Student: The target is a glyoxalase superfamily protein from Maritalea, possibly just one domain of it: MYTEKQIKGYAKALRKALSTRNLDLSHGQSLELLAETLGEKSWNHLSAKIDSFAPAISQRQVIPDGWVLDGKYSNEYAIAVENFDASGPVLKIEGAPAKSKAFATVMQSVAAEEYMGSHVRFTAEIKTKQVDYASLWIRVDGTGRNMLSFDNMIDTWPFRALRGDNEWQKIELVLDVPLEAHTVNFGCLLIGDGCAQFRSIDFQKVSSEIPISSDRDKRPAAPRNLGLS

The starting binder is: SPRMRLSARQLLEALLEWADAPMDQGFEDADALIRLGQRLARRLGRMAGISPAEVRRVKRRYEREVRRRDRARRAR

Co-folded model of the target and the binder:
């Protein structure tokens, strides 16, 4: 089930895309159109359905302000922020969806303007229990969601994601933000089953002299041992 | 109510812009985005008087481009 925030965001984006082509819908007209597109009689009917599910979702998924939840089958994950006296707040992502390619990420998207031409450093302390994969990730997009740079510690070499059980350890991810960047996306990720906890989350612009975390540039310049000696 | 004045090309462009808009979301489910966008194409096309045949072409091109962008986004 889509959230009210998601539907309102879709409505705003639709209104903007149409207005640049000289077709003006009110916000309300855009909401009604999306409600009908989702199979409801009206926005009021859709909104009432969302409200009837909200108490159960709130009890399992408490998303911190400024962050959003995304992922395939993400509704099957529990999300909470737990406050511990000395440690500060801990984001917990936990699930056992038993579905192929399920994942959940608690993430943000920010305008690239402050970061373009620099690197970004994203850090957190991570603790895991019985996880398939847990990591941090950053994705930098140009216009049209063209991916310019990316590192999720899993699909980018070397593999650096956490598996299984791990006590608190500091995880750091440095990625380049090209001048063409439009959006910087980043988050905390759990793929598959398990419980991942994240604390001491920090995200800051750093000098491009700080090396990126992936081994993108460590590949040999030329082939080796073609003679198979 | 007054008819919207969109061409089939403008409809496709608007849907692709909508699908890629920054909405405080990182990873979008491409299948869900295709289903929703194709339903929007049918409804907006009807409102704008775009023929069903042209709407079907918009729906196919929309799906193809969303999947292409999703594959590029997920590359490696």
């Amino acid at each position: 089930m889509y959230t009210e925030k998601q539907i309102k965001g879709y409505a705003k984006a639709l209104r903007k895309a149409l207005s640049t082509r000289n077709l003006d819908l009110s916000h309300g007209q855009s909401l009604e159109l999306l409600a009908e597109t989702l199979g409801e009689k009206s926005w009021n009917h859709l909104s009432a359905k969302i409200d009837s599910f909200a108490p159960a979702i709130s009890q399992r998924q408490v998303i911190p302000d400024g962050w959003v939840l995304d992922g395939k089958y993400s509704n099957e994950y529990a999300i909470a922020v737990e406050n511990f006296d000395a440690s500060g707040p801990v984001l917990k992502i936990e699930g056992a969806p038993a579905k192929s390619k399920a994942f959940a990420t608690v993430m943000q998207s920010v305008a690239a303007e402050e970061y373009m031409g620099s690197h970004v450093r994203f850090t957190a302390e991570i603790k895991t229990k019985q996880v398939d994969y847990a990591s941090l990730w950053i994705r930098v997009d140009g216009t049209g969601r063209n991916m310019l740079s990316f590192d999720n510690m899993i699909d980018t070499w070397p593999f650096r994601a956490l598996r299984g059980d791990n006590e608190w350890q500091k995880i750091e991810l440095v990625l380049d933000v090209p001048l063409e960047a439009h959006t910087v996306n980043f988050g905390c990720l759990l793929i598959g089953d398990g419980c991942a906890q994240f604390r001491s989350i920090d995200f800051q612009k750093v000098s491009s002299e700080i090396p990126i975390s992936s081994d993108r540039d460590k590949r040999p310049a030329a082939p080796r041992n073609l003679g198979l000696s | 109510s007054p008819r919207m004045r969109l061409s089939a090309r403008q409809l496709l462009e608007a849907l692709l812009e909508w699908a890629d808009a920054p909405m405080d979301q990182g990873f979008e489910d491409a299948d869900a985005l295709i289903r929703l966008g194709q339903r929007l194409a049918r409804r907006l096309g009807r409102m704008a008087g775009i023929s069903p045949a042209e709407v079907r072409r918009v729906k196919r091109r929309y799906e193809r481009e969303v999947r292409r962008r999703d594959r590029a986004r997920r590359a490696r």

Tutor: All structures and changes in binding here are computed predictions, unconfirmed by measurement.

Student: Is the binder predicted to be weaker or stronger with p.Ala14Glu and p.Arg73Glu?

Tutor: Much weaker, with no reliable placement. In the starting design, our incumbent, binder Ala14 in helix 1 nestles against target Ala17 and Arg21, while Arg73 in helix 4 hydrogen-bonds through backbone to target Arg139. Glutamate may crowd position 14, but neither substitution is isolated.

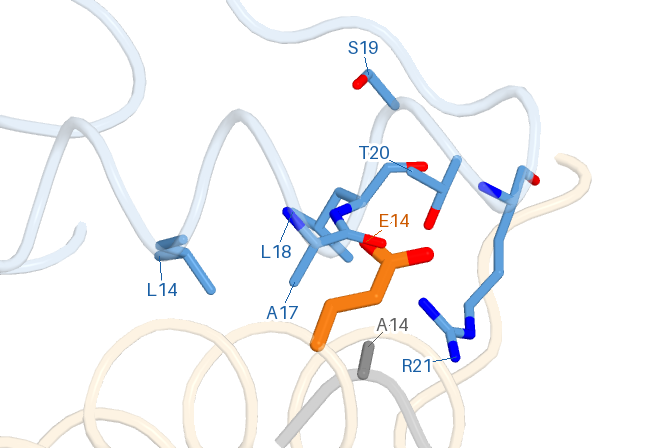
Binder p.Ala14Glu near target Ala17 and Arg21, with the old side chain gray, the new orange and target residues blue. Each close-up shows one of several predicted models, with close polar atoms joined by dashes; the discussion ignores those that don't recur across predictions.

Student: Can the candidate with p.Asp20Trp and p.Met23Glu out-bind the incumbent?

Tutor: No, it is predicted to fall short. In helix 1, binder Asp20 forms a salt bridge with target Arg145, and Met23 leans on target Tyr10. The binder shifts and neither replacement keeps a lasting contact, so either loss could matter.

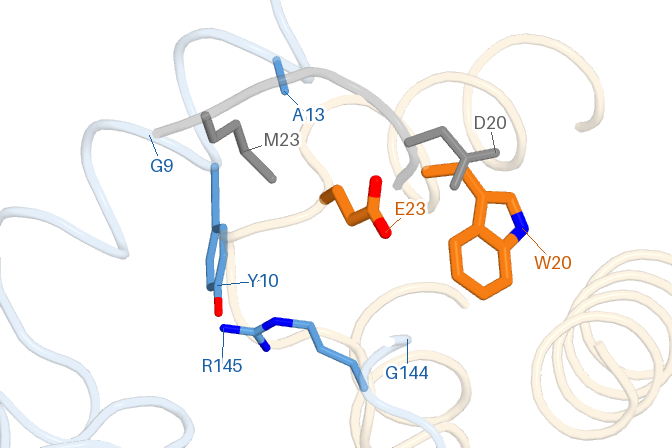
Binder p.Asp20Trp and p.Met23Glu with target Tyr10, Gly144 and Arg145.

Student: Should p.Leu40Asn go into affinity maturation?

Tutor: No; it seems to undermine predicted binding severely, leaving the placement uncertain. Binder Leu40, in helix 2, rests on target Leu33, Leu34 and Thr37. A small polar amide probably suits that greasy patch poorly.

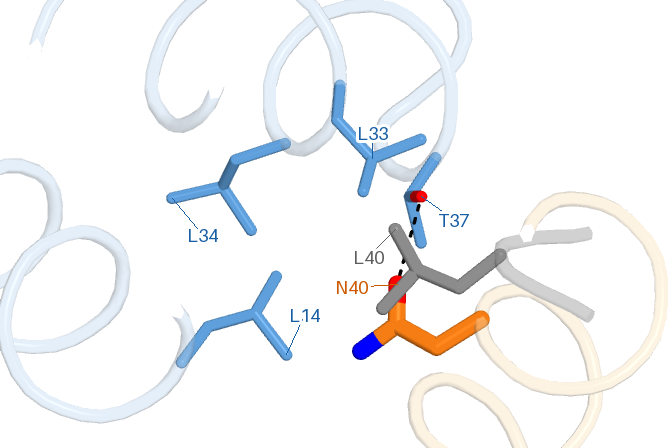
Binder p.Leu40Asn among target Leu14, Leu33, Leu34 and Thr37.

Student: What does p.Leu40Tyr do to the modelled strength of the complex?

Tutor: It weakens it greatly, again without a dependable pose. Tyrosine offers ample nonpolar surface, but its rigid ring and hydroxyl may not fit leucine's space. Shape probably matters alongside hydrophobicity.

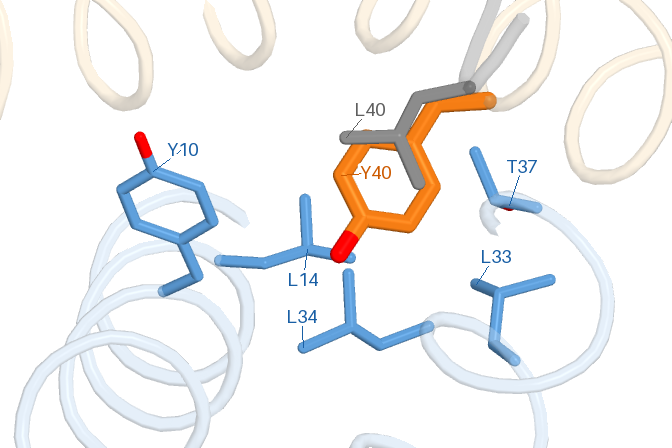
Binder p.Leu40Tyr with target Tyr10, Leu14, Leu33, Leu34 and Thr37.

Student: Should p.Leu44Arg be considered a gain-of-binding variant?

Tutor: No, it loses much predicted binding, and no trustworthy pose emerges. Binder Leu44, a turn further along helix 2, touches target Leu18 and Leu33. Burying a long, charged side chain between leucines is probably costly.

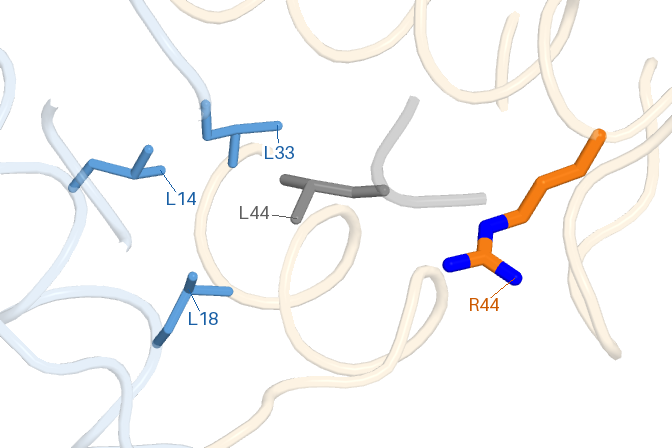
Binder p.Leu44Arg beside target Leu14, Leu18 and Leu33.

Student: In your opinion, does p.Arg73Asp push predicted affinity up or down?

Tutor: Neither direction, it seems. Binder Arg73 contacts target Arg139, despite the positive charge there and on target Arg145. In a shifted pose, aspartate instead pairs with target Lys72 and touches Phe103. The exchange may simply balance out, and the incumbent stays.

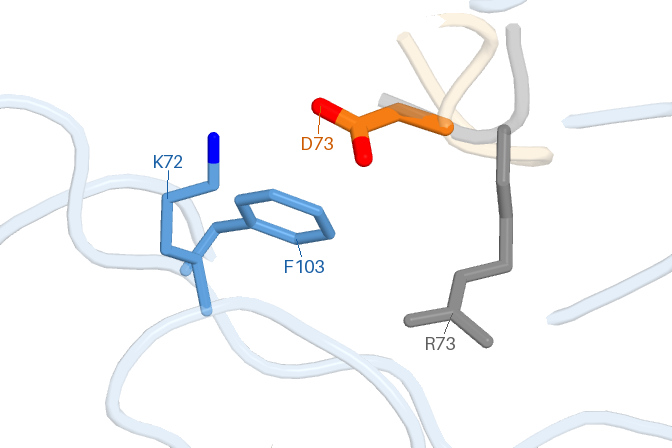
Binder p.Arg73Asp with target Lys72 and Phe103.

Student: With p.Glu17Ile, p.Phe27Tyr and p.Arg73Gln, is modelled binding weaker or stronger?

Tutor: Far weaker, and the binder cannot be placed reliably. Binder Glu17, in helix 1, forms a salt bridge with target Arg21, which isoleucine cannot replace. That is a plausible but unproven cause, since binder Phe27, in a loop, only grazes target Asp70 and Gly71, and position 73 tolerates aspartate.

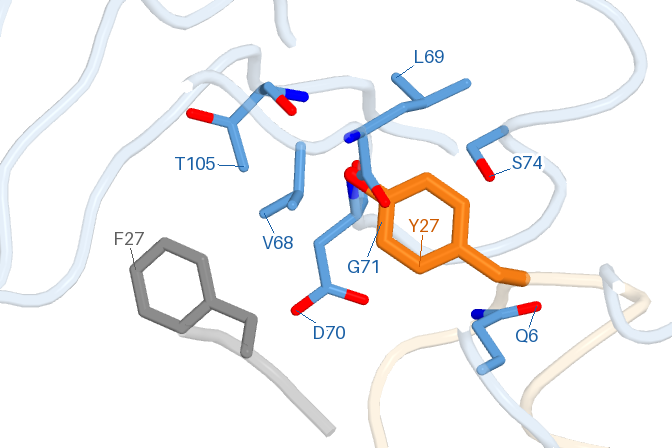
Binder p.Phe27Tyr near target Asp70 and Gly71.

Student: Is the p.Leu36His candidate expected to out-bind the incumbent?

Tutor: No, it falls short. Binder Leu36, in helix 2, covers target Tyr10, Leu34, Thr37 and Leu38. Histidine keeps Thr37 and Leu38 and reaches Tyr2, but gives up Tyr10 and Leu34 as the binder moves. Its polar ring probably matches this surface less well.

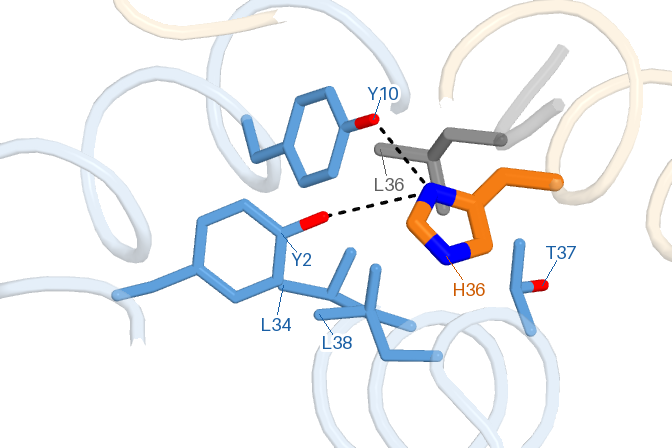
Binder p.Leu36His with target Tyr2, Tyr10, Leu34, Thr37 and Leu38.

Student: Do p.Asp24Glu and p.Leu40Phe belong in affinity maturation?

Tutor: No; predicted binding drops sharply, with no credible pose. Binder Asp24, in helix 1, merely brushes target Val68, so I suspect the ring replacing Leu40 against target Leu33, Leu34 and Thr37. That would echo tyrosine, though phenylalanine is not tested alone.

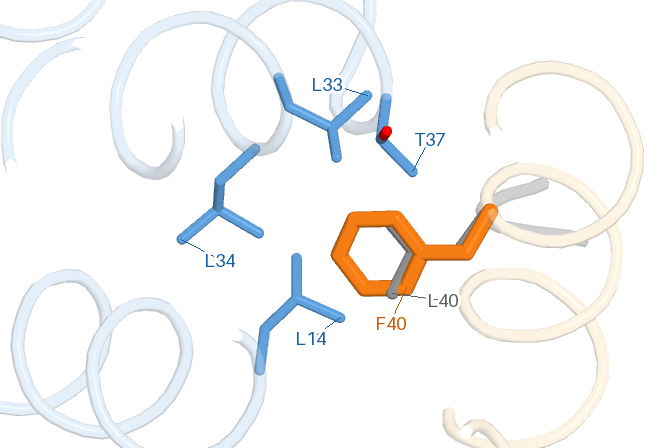
Binder p.Leu40Phe among target Leu14, Leu33, Leu34 and Thr37.

Student: How does p.Arg69Pro affect the predicted strength of the complex?

Tutor: It strengthens it, and this candidate becomes the incumbent. Binder Arg69, in helix 4, skims target Gly144, and proline only skims target Asn146 and Met147. The pose shifts, separating binder Arg73 from the like-charged target Arg145, but that also happens in poorer candidates. The contacts don't explain this gain.

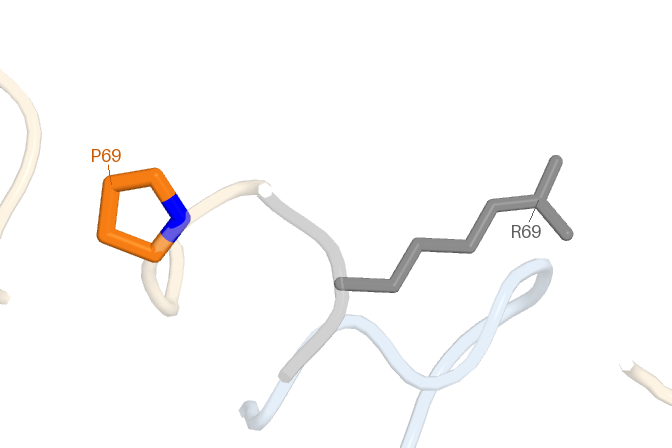
Binder p.Arg69Pro, with no target residue close enough to draw.

Student: Do p.Leu6Lys and p.Glu17Leu make a gain-of-binding variant?

Tutor: No, they lose predicted binding heavily and leave the pose unresolved. Binder Leu6, in the opening loop, lies against target Leu23, an awkward neighbour for a charge. Leucine at binder position 17 also removes the salt bridge to target Arg21. Either could be responsible.

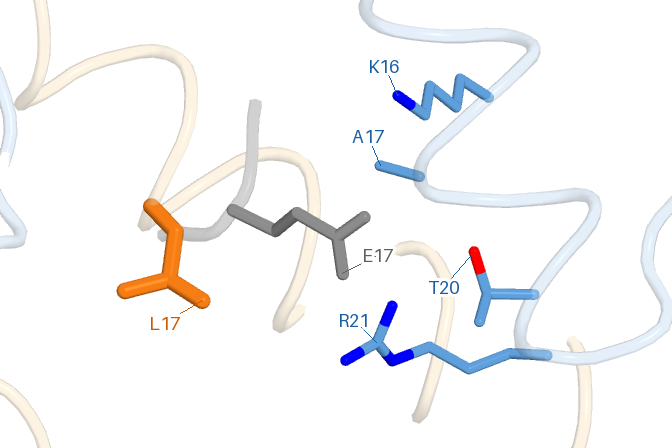
Binder p.Glu17Leu near target Ala17, Thr20 and Arg21.

Student: I'd welcome your view on whether p.Pro22Ile, p.Glu28Asp and p.Leu44Val move computed affinity up or down.

Tutor: Up, and all three enter the incumbent. In helix 1, binder Ile22 reaches target Tyr10, where proline has no lasting contact. Binder Val44 meets target Leu18, whereas the outgoing Leu44 meets Leu33. Loop position 28 loses a backbone hydrogen bond to target Asp70. As the pose adjusts, binder Gln25 hydrogen-bonds to the backbone of target Gly9, and binder Leu40 gains target Leu14, while binder Met23 and Leu36 leave target Tyr10. Better nonpolar fit may help, but the credit cannot be divided.

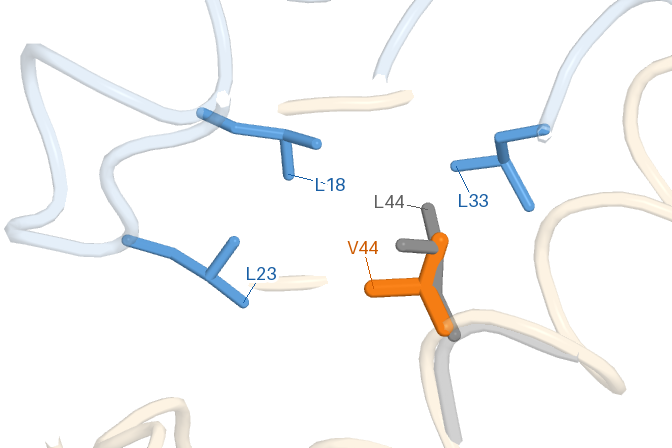
Binder p.Leu44Val with target Leu18, Leu23 and Leu33.

Student: Is predicted binding weaker or stronger with p.Leu6Glu?

Tutor: Much weaker. In this incumbent, binder Leu6 rests against target Arg21. Glutamate might pair with arginine, yet it holds no contact, and the shifted binder loses the hydrogen bond from its Gln25 to target Gly9. Leucine's nonpolar surface probably matters, which also fits the candidate with lysine here.

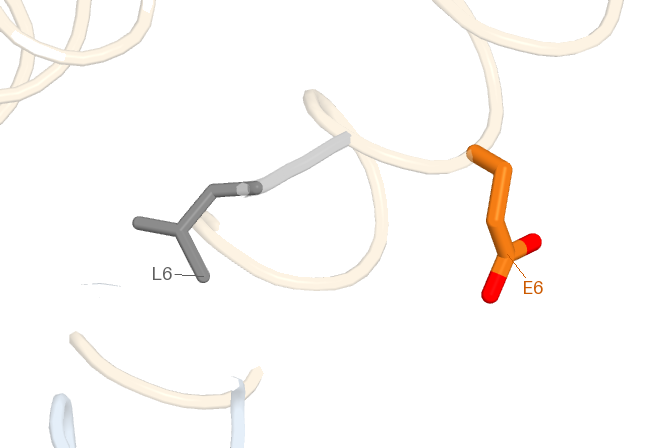
Binder p.Leu6Glu, with no target residue within drawing range.

Student: Can p.Phe27Trp, p.Leu40Met and p.Arg43Thr together out-bind the incumbent?

Tutor: No, they fall short in the prediction. Binder Trp27 keeps phenylalanine's contacts with target Tyr2 and Tyr10, and Met40 keeps leucine's while adding target Leu34. In helix 2, however, binder Arg43 spans target Leu33, Glu36 and Thr37, hydrogen-bonding to the Glu36 backbone; threonine retains only Leu33. Binder Gln25 also loses its hydrogen bond. Lost reach at position 43 may contribute, though it isn't isolated.

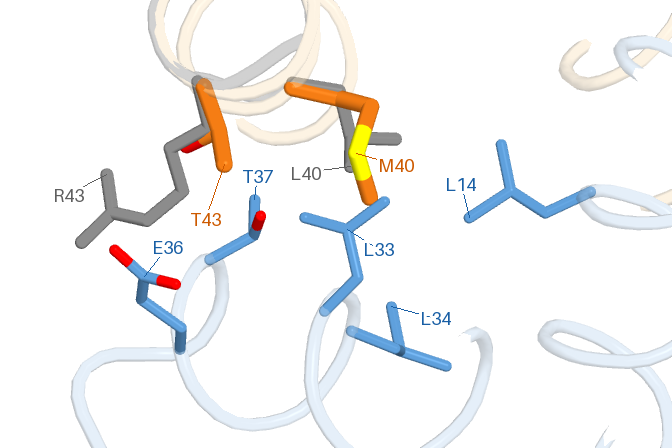
Binder p.Leu40Met and p.Arg43Thr with target Leu14, Leu33, Leu34, Glu36 and Thr37.

Student: Should p.Ala14Tyr, p.Gln25Lys and p.Leu36Gln go into affinity maturation?

Tutor: No; they seem to undermine modelled binding badly, and no convincing pose remains. Tyrosine may crowd target Ala17 and Arg21 where alanine fits, lysine may disturb the hydrogen bond to target Gly9, and glutamine puts a polar group by target Leu38. Their effects cannot be separated.

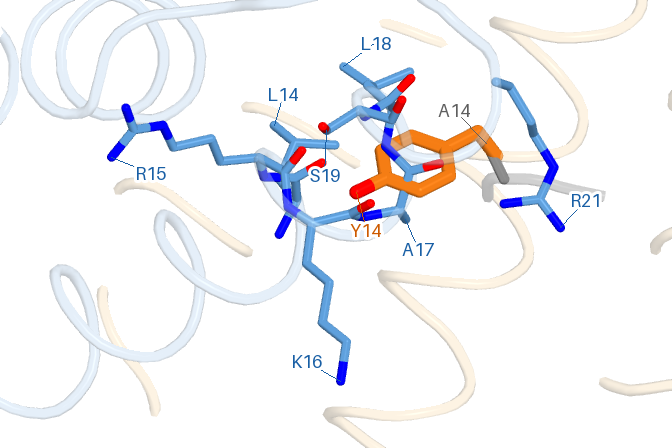
Binder p.Ala14Tyr near target Ala17, Leu18 and Arg21.

Student: What do p.Glu13Asp and p.Arg39Glu do to the computed strength of the complex?

Tutor: They strengthen it, and both are kept. In helix 1, binder Glu13 forms a salt bridge with target Arg21, which the shorter aspartate scarcely reaches. In helix 2, binder Glu39 still touches target Thr37 but lacks arginine's hydrogen bond to its backbone. These losses don't account for the improvement.

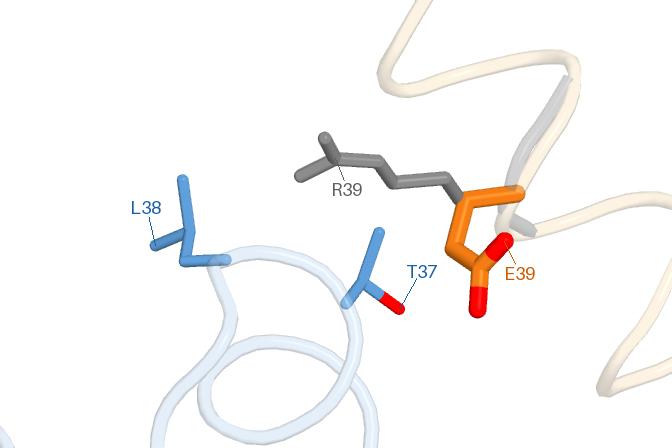
Binder p.Arg39Glu beside target Thr37 and Leu38.

Student: Which design is best overall, and what does this target want?

Tutor: That last candidate, with a confidently modelled interface and far better predicted binding than the start. It carries p.Glu13Asp, p.Pro22Ile, p.Glu28Asp, p.Arg39Glu, p.Leu44Val and p.Arg69Pro.

Its sequence is: SPRMRLSARQLLDALLEWADAIMDQGFDDADALIRLGQELARRVGRMAGISPAEVRRVKRRYEREVRRPDRARRAR

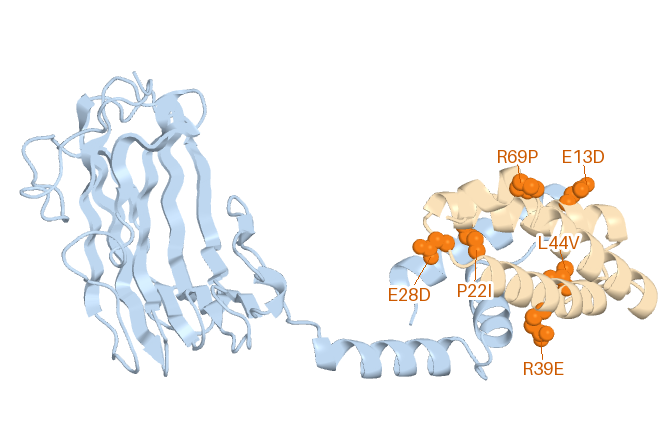
The final complex, with the target pale blue, the binder pale orange and side chains that differ from the start as orange spheres.

Tutor: The predictions favor aliphatic side chains over the target's helical patch of Leu14, Leu18, Leu33, Thr37 and Leu38: binder Leu36, Leu40 and Val44. Binder Leu6 covers target Arg21 and Leu23, while binder Trp18, Ile22, Gln25 and Phe27 gather around target Tyr10.

With less certainty, since these change only alongside other substitutions, they favor a small residue at binder position 14, Glu17 to pair with target Arg21, and the long Arg43 to pair with target Glu36. They disfavor charges at binder positions 6 and 44, polar residues at 36 and 40, and aromatic rings at 40.